# An antibody Fv against a Kribbella GNAT family protein

The starting design is an antibody Fv modelled against a putative GNAT family acetyltransferase from Kribbella. All structures and binding effects described here come from computation, and none has been measured.

Target: MDNDDVTVADAPEHHRYEARDASGALMGIATYRRTSDHITFLHTETMPEFQGRGVAGKVARQSLEDARAAGIKVRPACPYYIQYFEKHPEYADLLEGVAS

Starting design: VH: EVQLQQSGPELVQPGASVKISCKTSGYGFTVIEHHWVKQSHGKSLEWIGGIIPLVGQISYKQSFKDKATLTVDKSSSTAYMELNSLTSEDSAVYYCATDVEDYWGQGTLVTVSA VL: DILLTQSPAILSVSPGERVSFSCRASQSIEDELHWFQQRINGSPRLLIEYASNLVSGIPSRFSGSGSGTDFTLTINSVESEDIADYYCQQDYSFRYTFGSGTKLEIK

This is the structural model for those sequences.
């Protein structure tokens, strides 16, 4: 039970990242707006039956790793992502204003 | 929810300096963008500069590089802008603003007169 | 820096008329153009974000359109409370810029 069967993937057709369990059930989302230079995370939501499992954290981690790999900057515009950067300053290089 | 409270109005002499504060309540002080904007009476809005406290790097509009100094105090969740060598051209309302939900402070009136 | 050019400088209209405000960017800012209202002695108030998204609590007579370099704010039927200055602003860049504003007058 402890190794969450959580798959996090970008769903560009819905402008969001999605977390799903092994059955495909939607566990959580992070909605965004994207330009060629940056991604802005606007809203984070974890479905009630999946709360307390670290779903939002897994979504944030994957989306930030993807942004780093793509060489784009991140604008944390929702409470969860703002707090995620506060707790994980190793991602500070992704914020706009760094090395510009 | 993020809210911004600015320090009160300033009446100062030419040549002096003034330091305006902008206290953030809520969350995210170190991660959100803190911007400063000037509005002279009857004039449009003019961006002065911005900072993300966690990063510490500051960006200024070129015309304000020698006029304004942006700093932060993380322990009090307060951003500051100091304006030096004041002239009558610096008389304006100064706003702080964040990129989150486009919240703006109430404005700080600076009046430079002898 | 990204220049925003607003036109006209002044719009003078009668109550109930439809009015449009123009903002043109010197380079593409995609959809990251925002519209603000500022009444006399007031702080700027966000009306439209991301070119076309009406902010919660703003009357539905306000709308925005455009992308890239050409943007329009529209008031479908002007009311007396709409007397204000209107500004466009971009945050496509960390280095914000503002248009010079359009003053709306009611005859």
């Amino acid at each position: 039970m402890d190794n969450d069967d959580v798959t996090v993937a970008d769903a560009p057709e819905h402008h969001r990242y999605e977390a799903r369990d092994a059955s495909g059930a939607l566990m959580g989302i992070a909605t965004y707006r994207r330009t060629s230079d940056h991604i802005t995370f606007l809203h984070t939501e974890t479905m009630p039956e999946f709360q307390g499992r670290g779903v939002a954290g897994k979504v944030a981690r994957q989306s930030l790793e993807d942004a780093r790999a793509a060489g784009i900057k991140v604008r944390p515009a929702c409470p969860y992502y703002i707090q995620y950067f506060e707790k994980h300053p190793e991602y500070a290089d992704l914020l706009e204003g760094v090395a510009s | 929810e993020v809210q911004l409270q600015q320090s009160g109005p300033e009446l100062v002499q030419p040549g002096a300096s003034v330091k305006i504060s902008c206290k953030t309540s809520g969350y995210g002080f170190t991660v959100i963008e803190h911007h400063w904007v000037k509005q002279s009476h009857g004039k449009s809005l003019e961006w002065i500069g911005g900072i993300i406290p966690l990063v510490g790097q500051i960006s200024y509009k070129q015309s304000f590089k020698d006029k304004a100094t942006l700093t932060v105090d993380k322990s009090s969740s307060t951003a500051y802008m100091e304006l030096n060598s004041l002239t009558s051209e610096d008389s304006a309302v100064y706003y702080c603003a964040t990129d989150v939900e486009d919240y703006w402070g109430q404005g700080t009136l600076v009046t430079v007169s002898a | 820096d990204i220049l925003l050019t607003q036109s006209p400088a002044i719009l003078s209209v009668s109550p109930g008329e439809r009015v449009s405000f123009s903002c043109r960017a010197s380079q593409s800012i995609e959809d990251e153009l925002h519209w603000f209202q500022q009444r006399i002695n007031g702080s700027p108030r966000l009306l439209i974000e991301y070119a076309s998204n009406l902010v919660s609590g703003i009357p539905s007579r306000f709308s925005g359109s455009g992308s890239g370099t050409d943007f329009t704010l529209t008031i479908n039927s002007v009311e007396s409370e709409d007397i204000a200055d209107y500004y466009c602003q971009q945050d496509y860049s960390f280095r914000y810029t503002f248009g010079s504003g359009t003053k709306l007058e009611i005859k």

Numbering is sequential along each chain. Binder residues carry VH or VL, and residues without a chain label belong to the target.

CDR-H1 lies along a target helix, where VH Y27, VH V31 and VH I32 gather around I82, joined by VH V100 of CDR-H3. CDR-H2 reaches P89, A92 and the C-terminal tail from L95 onward. VL covers a more polar patch, with salt bridges from VL D31 to R33 and from VL E32 to R75.

Each design is built from and compared with the reference, the best design so far, initially the starting Fv.

## The I82 helix and its surroundings

VH V31T is predicted to bind more weakly. The valine nestles among I82, F85, E86 and L95. Threonine keeps F85 and E86 and hydrogen-bonds to the I82 backbone, but loses L95, while VH T30 gains a hydrogen bond to E86. Since the side chains are similar in size, the new bonds apparently do not repay the lost nonpolar contact.

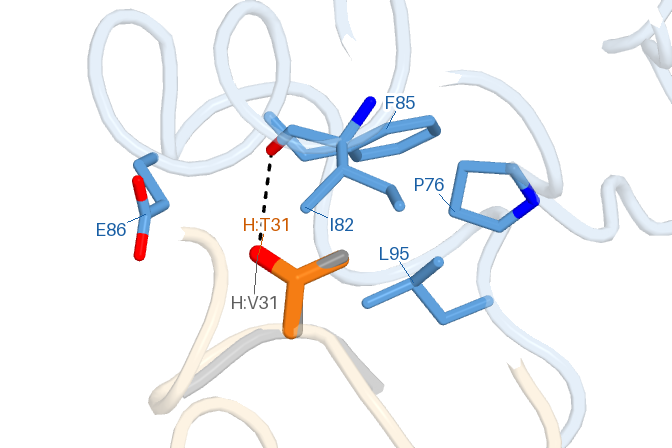
VH V31T beside I82, F85, E86 and L95, with the old side chain gray, the new one orange and target residues blue. Throughout, dashed lines are the polar contacts of just the one model drawn; the text counts only contacts that most of the models share.

VH E33Q+Q57S with VL S52E is computed to be favorable and becomes the reference. VH Q33 removes a negative charge close to E96, plausibly easing repulsion. VH S57 rests against G97, replacing the glutamine's hydrogen bond to the A99 backbone, and VH V55 shifts from L95 to A92. VL position 52 has no lasting contact before or after. The gain cannot be assigned to one substitution.

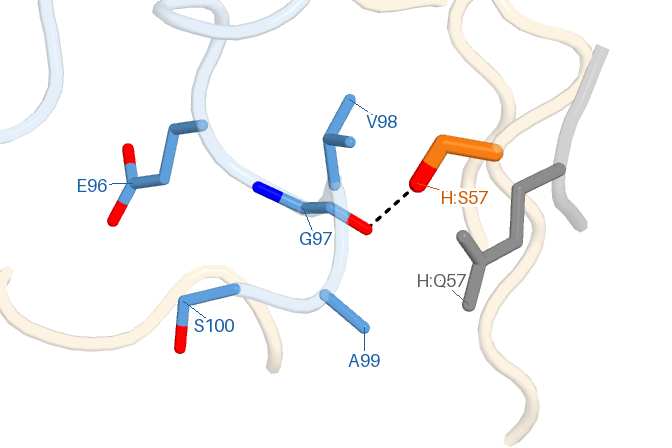
VH Q57S alongside the target tail from E96 to S100.

With VH Y27W+G28N and VL F94T, predicted binding is much weaker. VH W27 still covers P79 and I82, VH N28 meets I82 and hydrogen-bonds to E86 as the glycine backbone did, and VL T94 leans on E96. In CDR-H2, however, VH V55 loses A92 and VH S57 loses G97. These contacts do not readily explain so large a drop.

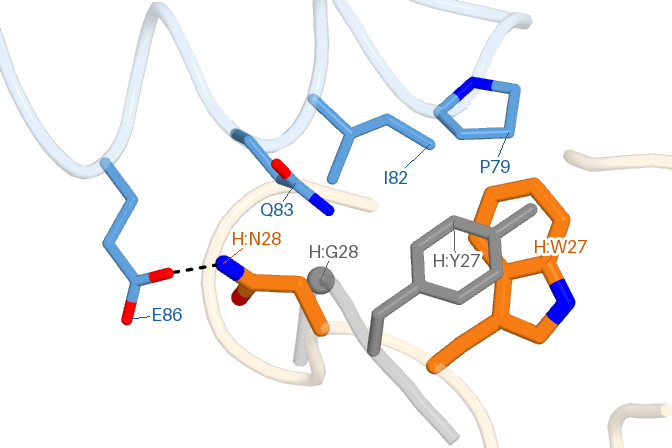
VH Y27W+G28N next to P79, I82, Q83 and E86.

## The R33 strand and the nonpolar helix face

VL N53W is computed to be about neutral, so the reference stays. This CDR-L2 asparagine only grazes R33, whereas tryptophan lies against it. Extra contact here brings no evident benefit.

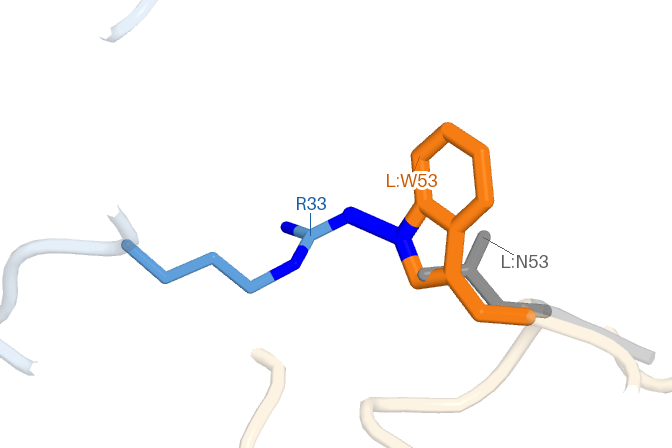
VL N53W beside R33.

VH I32F+L54F with VL Y50D+D91E is computed to be strongly unfavorable. No reliable bound arrangement emerges, so the new contacts are unknown. In the reference, VH I32 touches I82, VH L54 touches A92, VL Y50 covers R33 and L42, and VL D91 forms a salt bridge with R75. Crowding by the phenylalanines or loss of the tyrosine ring could contribute.

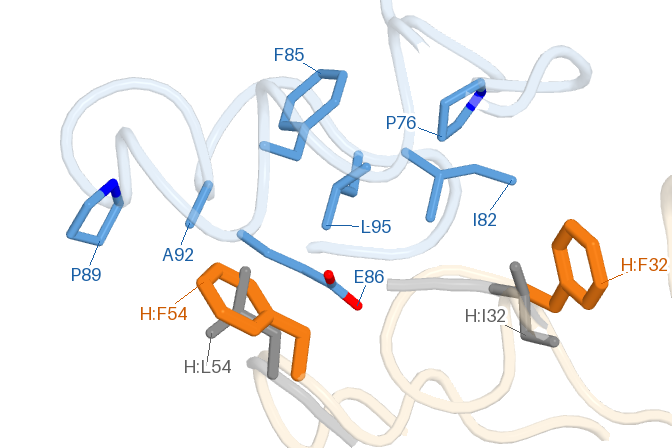
VH I32F+L54F with I82, F85, P89, A92 and L95.

The design carrying VH I52F and VL Y50Q+F94L is predicted to bind far more weakly. VH F52 turns a marginal contact into packing against L95, G97 and V98, and VL L94 meets E96. Meanwhile VL Q50 lacks the tyrosine's L42 contact, VH L54 and VH V55 leave A92, and VH S57 leaves G97. The new ring may gain its contacts at its neighbors' expense.

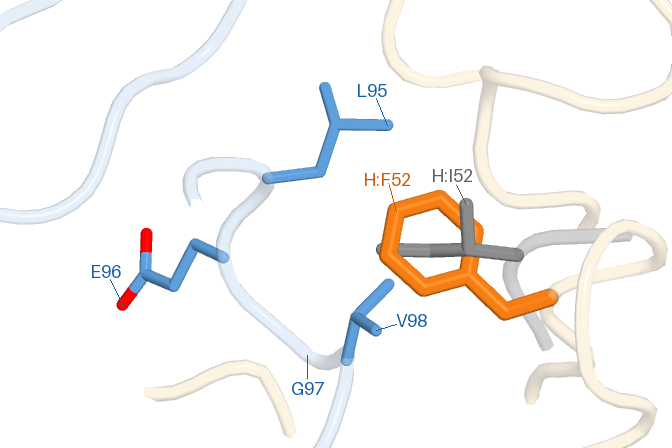
VH I52F beside L95, E96, G97 and V98.

For VH V31E, the computed effect is strongly unfavorable, and the Fv cannot be placed with confidence. The reference valine sits among P76, I82, F85, E86 and L95. Glutamate would put a charge into this largely nonpolar pocket, next to acidic E86. Together with the threonine result, this suggests that the pocket tolerates polarity poorly.

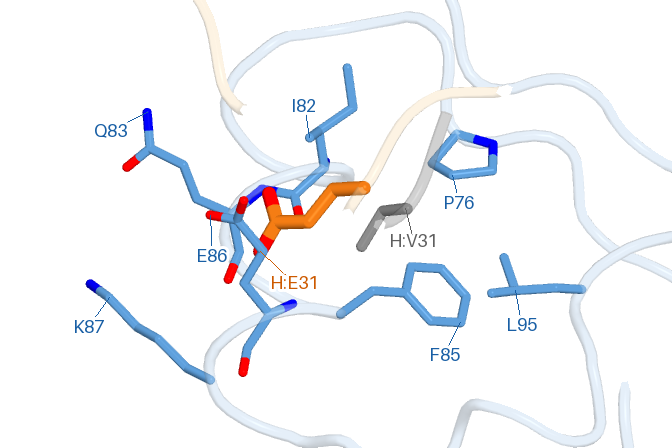
VH V31E overlaid on the reference pose, among P76, I82, F85, E86 and L95.

VH I52L+V100F with VL F94Y is predicted to bind more weakly. VH F100 extends the valine's I82 contact to A77, C78 and P79. VH L52 and VL Y94 also meet the tail more closely than their predecessors. Yet VH V55 again loses A92 and VH S57 loses G97, which may outweigh the added packing.

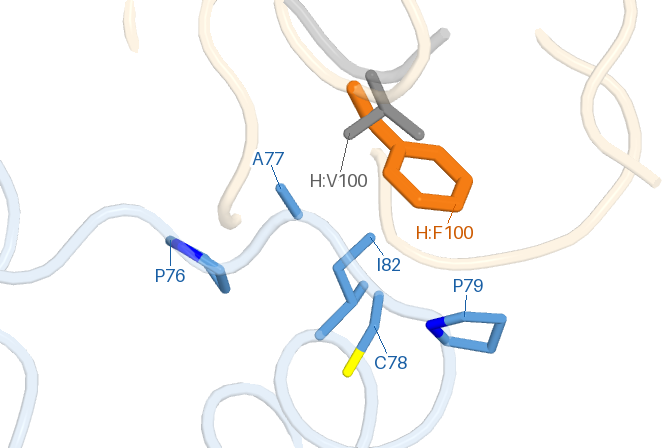
VH V100F near A77, C78, P79 and I82.

## The C-terminal tail and the R75 patch

VH T30K+L54H+V55I with VL Y50E is computed to be very unfavorable. VL E50 gains a salt bridge to R33 but gives up L42, and VH K30 loses the threonine's faint contact with E86. VH H54 keeps A92 and adds L95, VH I55 trades A92 for L95, and VH S57 loses G97. A new charge pair is evidently not enough to carry this combination.

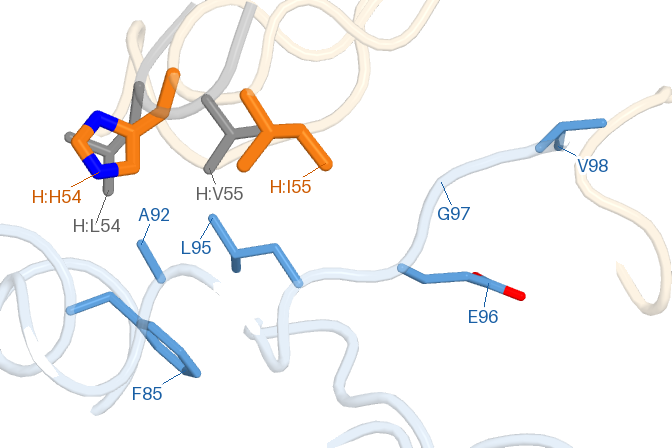
VH L54H+V55I with A92 and the stretch from L95 to V98.

VL Y92L is predicted to bind more tightly and is carried forward. In CDR-L3, leucine preserves the backbone hydrogen bond to R75, while the tyrosine's contact with T35 disappears in this model. Nothing new forms, so the contacts do not explain the gain. A smaller aliphatic side chain may simply fit more easily.

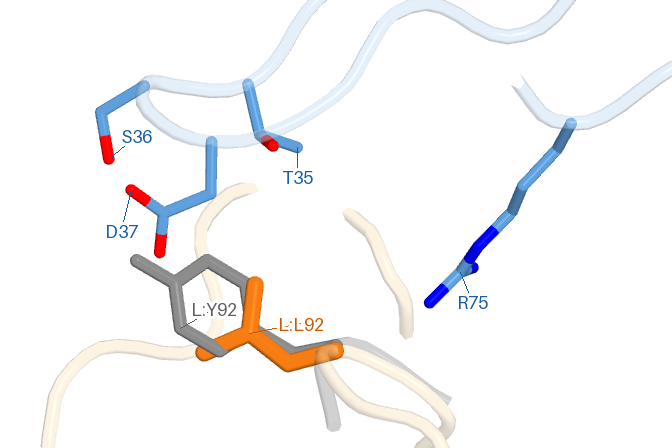
VL Y92L near T35, S36, D37 and R75.

Adding VH V55K+D99N and VL F94Y+Y96W is computed to be favorable, and all four join the reference. Where the valine touches A92, VH K55 runs along D93, L95 and G97 and hydrogen-bonds to their backbones. Lysine's long reach and amino group suit exposed carbonyls, perhaps enough to offset the like charge of nearby K73. VH G56 gains a backbone hydrogen bond with S100, VH L54 reaches P89, and VH V100 reaches A77. VH N99 and VL Y94 only skim the target, and VL W96 makes no stable contact. The lysine is the most visible change, but its contribution is not isolated.

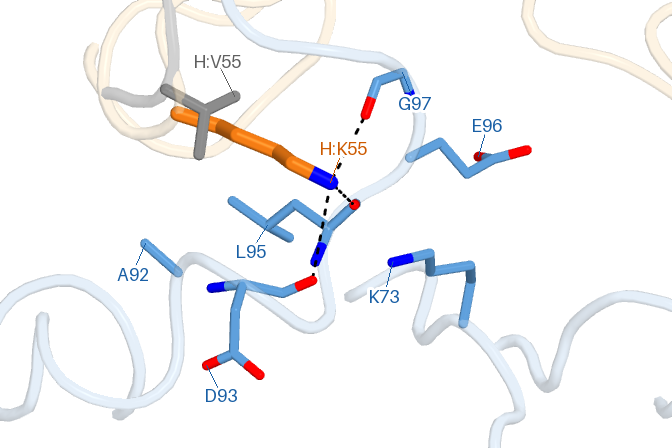
VH V55K among K73, A92, D93, L95 and G97.

VH V100N with VL D31S+N53L weakens predicted binding. VL S31 cannot maintain the aspartate's salt bridge to R33, and VL L53 stays as marginal as the asparagine. VH N100 still touches A77, though with a polar group. The lost charge pair is a likely cost, despite a new hydrogen bond from VL E30 to S36.

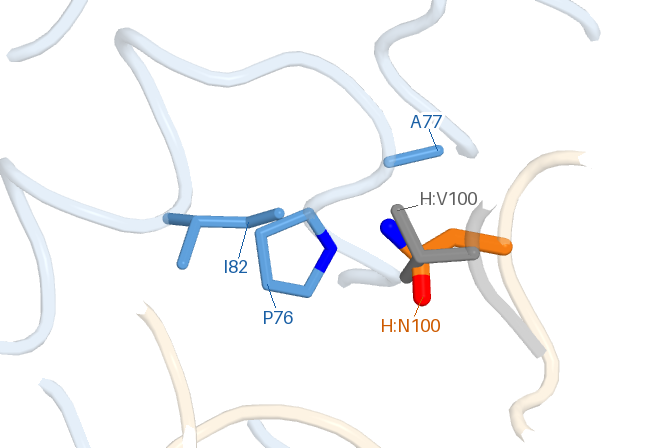
VH V100N beside P76, A77 and I82.

## CDR-H1, CDR-H2 and the VL contacts at T35

VH Y27E+G28H+G56I+S57N is predicted to bind much more weakly. VH E27 loses the ring's contacts with P79 and I82, and VH H28 touches I82 but lacks the backbone bond to E86. VH I56 drops the bond with S100, while VH N57 bonds to the backbone of G97 instead of E96. VH L54 also leaves P89 and L95. Disturbing both loops at once may account for the size of the loss.

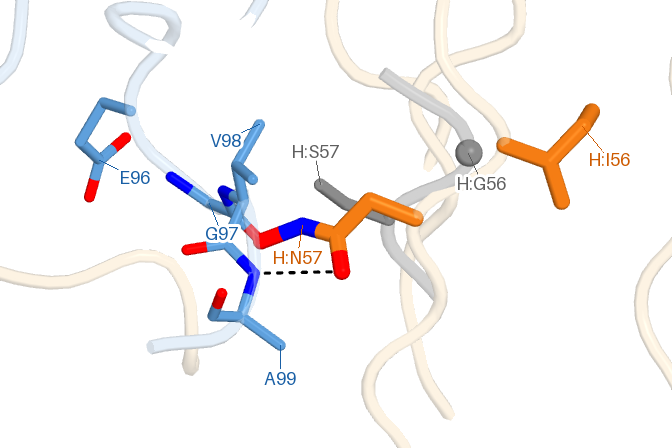
VH G56I+S57N alongside E96, G97, V98 and A99.

The combination of VH K55I+G56D and VL E32A+L92F is computed to be unfavorable. VH I55 contacts A92 and L95 but cannot supply the lysine's hydrogen bonds, and VH D56 loses S100. VL A32 gives up the R75 salt bridge and the H38 hydrogen bond, while VL F92 lacks the leucine's backbone bond to R75. Polar losses on both chains probably contribute.

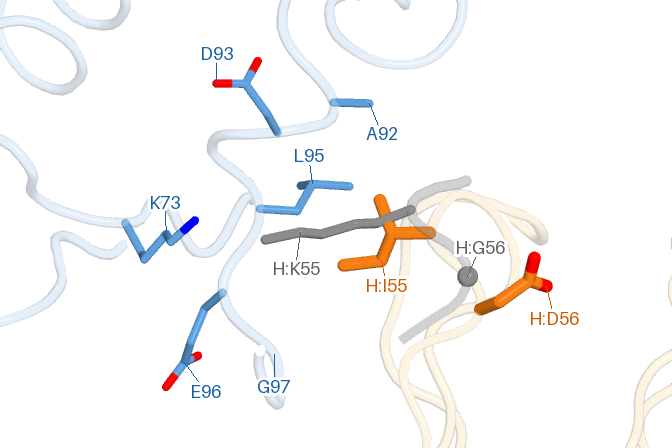
VH K55I+G56D near A92, D93, L95 and G97.

Predicted binding weakens with VH G28A+V31A+I32V and VL L92F. VH A31 retains only F85 from the valine's pocket, probably leaving it underfilled. VH A28 touches I82 and E86 without the glycine's hydrogen bond. VH V32 keeps I82, and VL F92 keeps the T35 contact and R75 bond that leucine makes in the current reference.

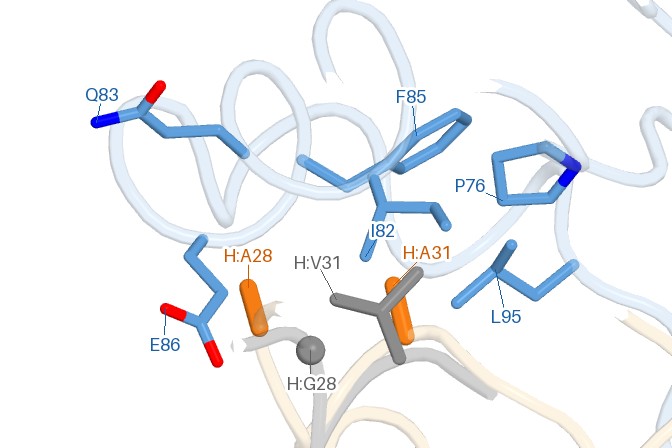
VH G28A+V31A beside P76, I82, F85 and E86.

VH Y27A+F29W+G56R+S57Q is computed to be unfavorable. VH A27 is too short to cover P79 and I82, and VH W29 only brushes E86, as the phenylalanine does. VH R56 loses the S100 bond, VH Q57 moves its hydrogen bond from the E96 backbone to G97, and VH L54 leaves P89 and L95. Every replacement of VH G56 loses S100, suggesting that this bond depends on glycine's small size or flexibility.

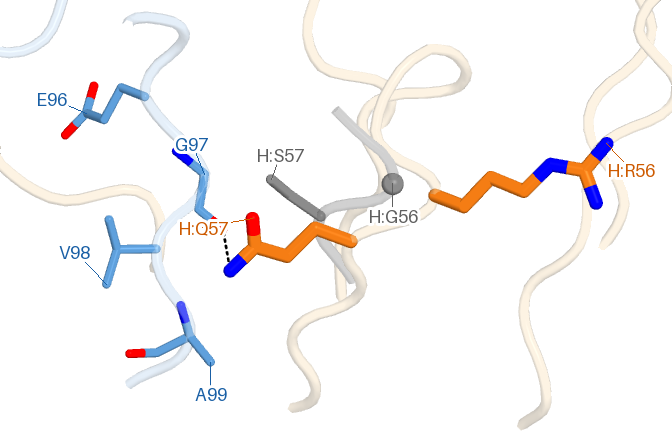
VH G56R+S57Q with the target tail from E96 to A99.

## The whole interface

The best design carries VH E33Q+V55K+Q57S+D99N and VL S52E+Y92L+F94Y+Y96W. It is predicted to bind far more tightly than the starting Fv, and its interface is modelled with confidence.

Final design: VH: EVQLQQSGPELVQPGASVKISCKTSGYGFTVIQHHWVKQSHGKSLEWIGGIIPLKGSISYKQSFKDKATLTVDKSSSTAYMELNSLTSEDSAVYYCATNVEDYWGQGTLVTVSA VL: DILLTQSPAILSVSPGERVSFSCRASQSIEDELHWFQQRINGSPRLLIEYAENLVSGIPSRFSGSGSGTDFTLTINSVESEDIADYYCQQDLSYRWTFGSGTKLEIK

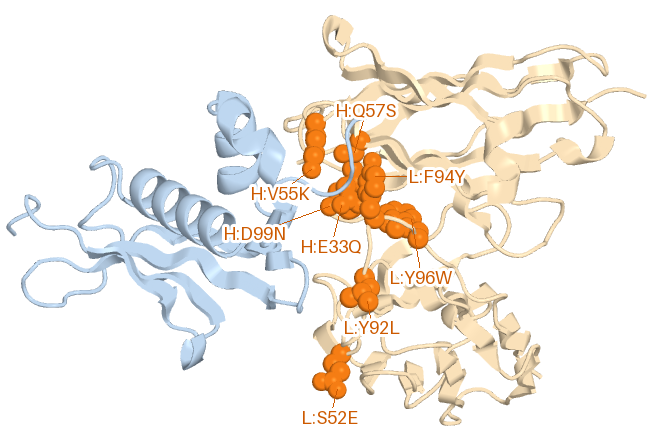
The final complex, with the target pale blue, the binder pale orange and side chains that differ from the start as orange spheres.

At the I82 helix, the predictions favor a compact nonpolar side chain at VH 31, with valine preferred to threonine or glutamate. Beside T35 and R75, they favor leucine over tyrosine at VL 92. These preferences rest on single substitutions, while the rest are inferred from combinations.

The favored pattern keeps aromatic VH Y27 over P79 and I82, aliphatic residues at VH 32, 54 and 100, and glycines at VH 28 and 56 for backbone hydrogen bonds. Along the tail, it places neutral VH Q33 by E96 and offers the target backbone hydrogen bonds from VH K55 and VH S57. On the polar patch, acidic VL D31, VL E32 and VL D91 pair with R33 or R75, and aromatic VL Y50 spans R33 and L42.

The predictions argue against polarity in the VH 31 pocket, removing those salt bridges, and adding bulk that costs CDR-H2 its existing contacts. More contact alone does not reliably improve predicted binding.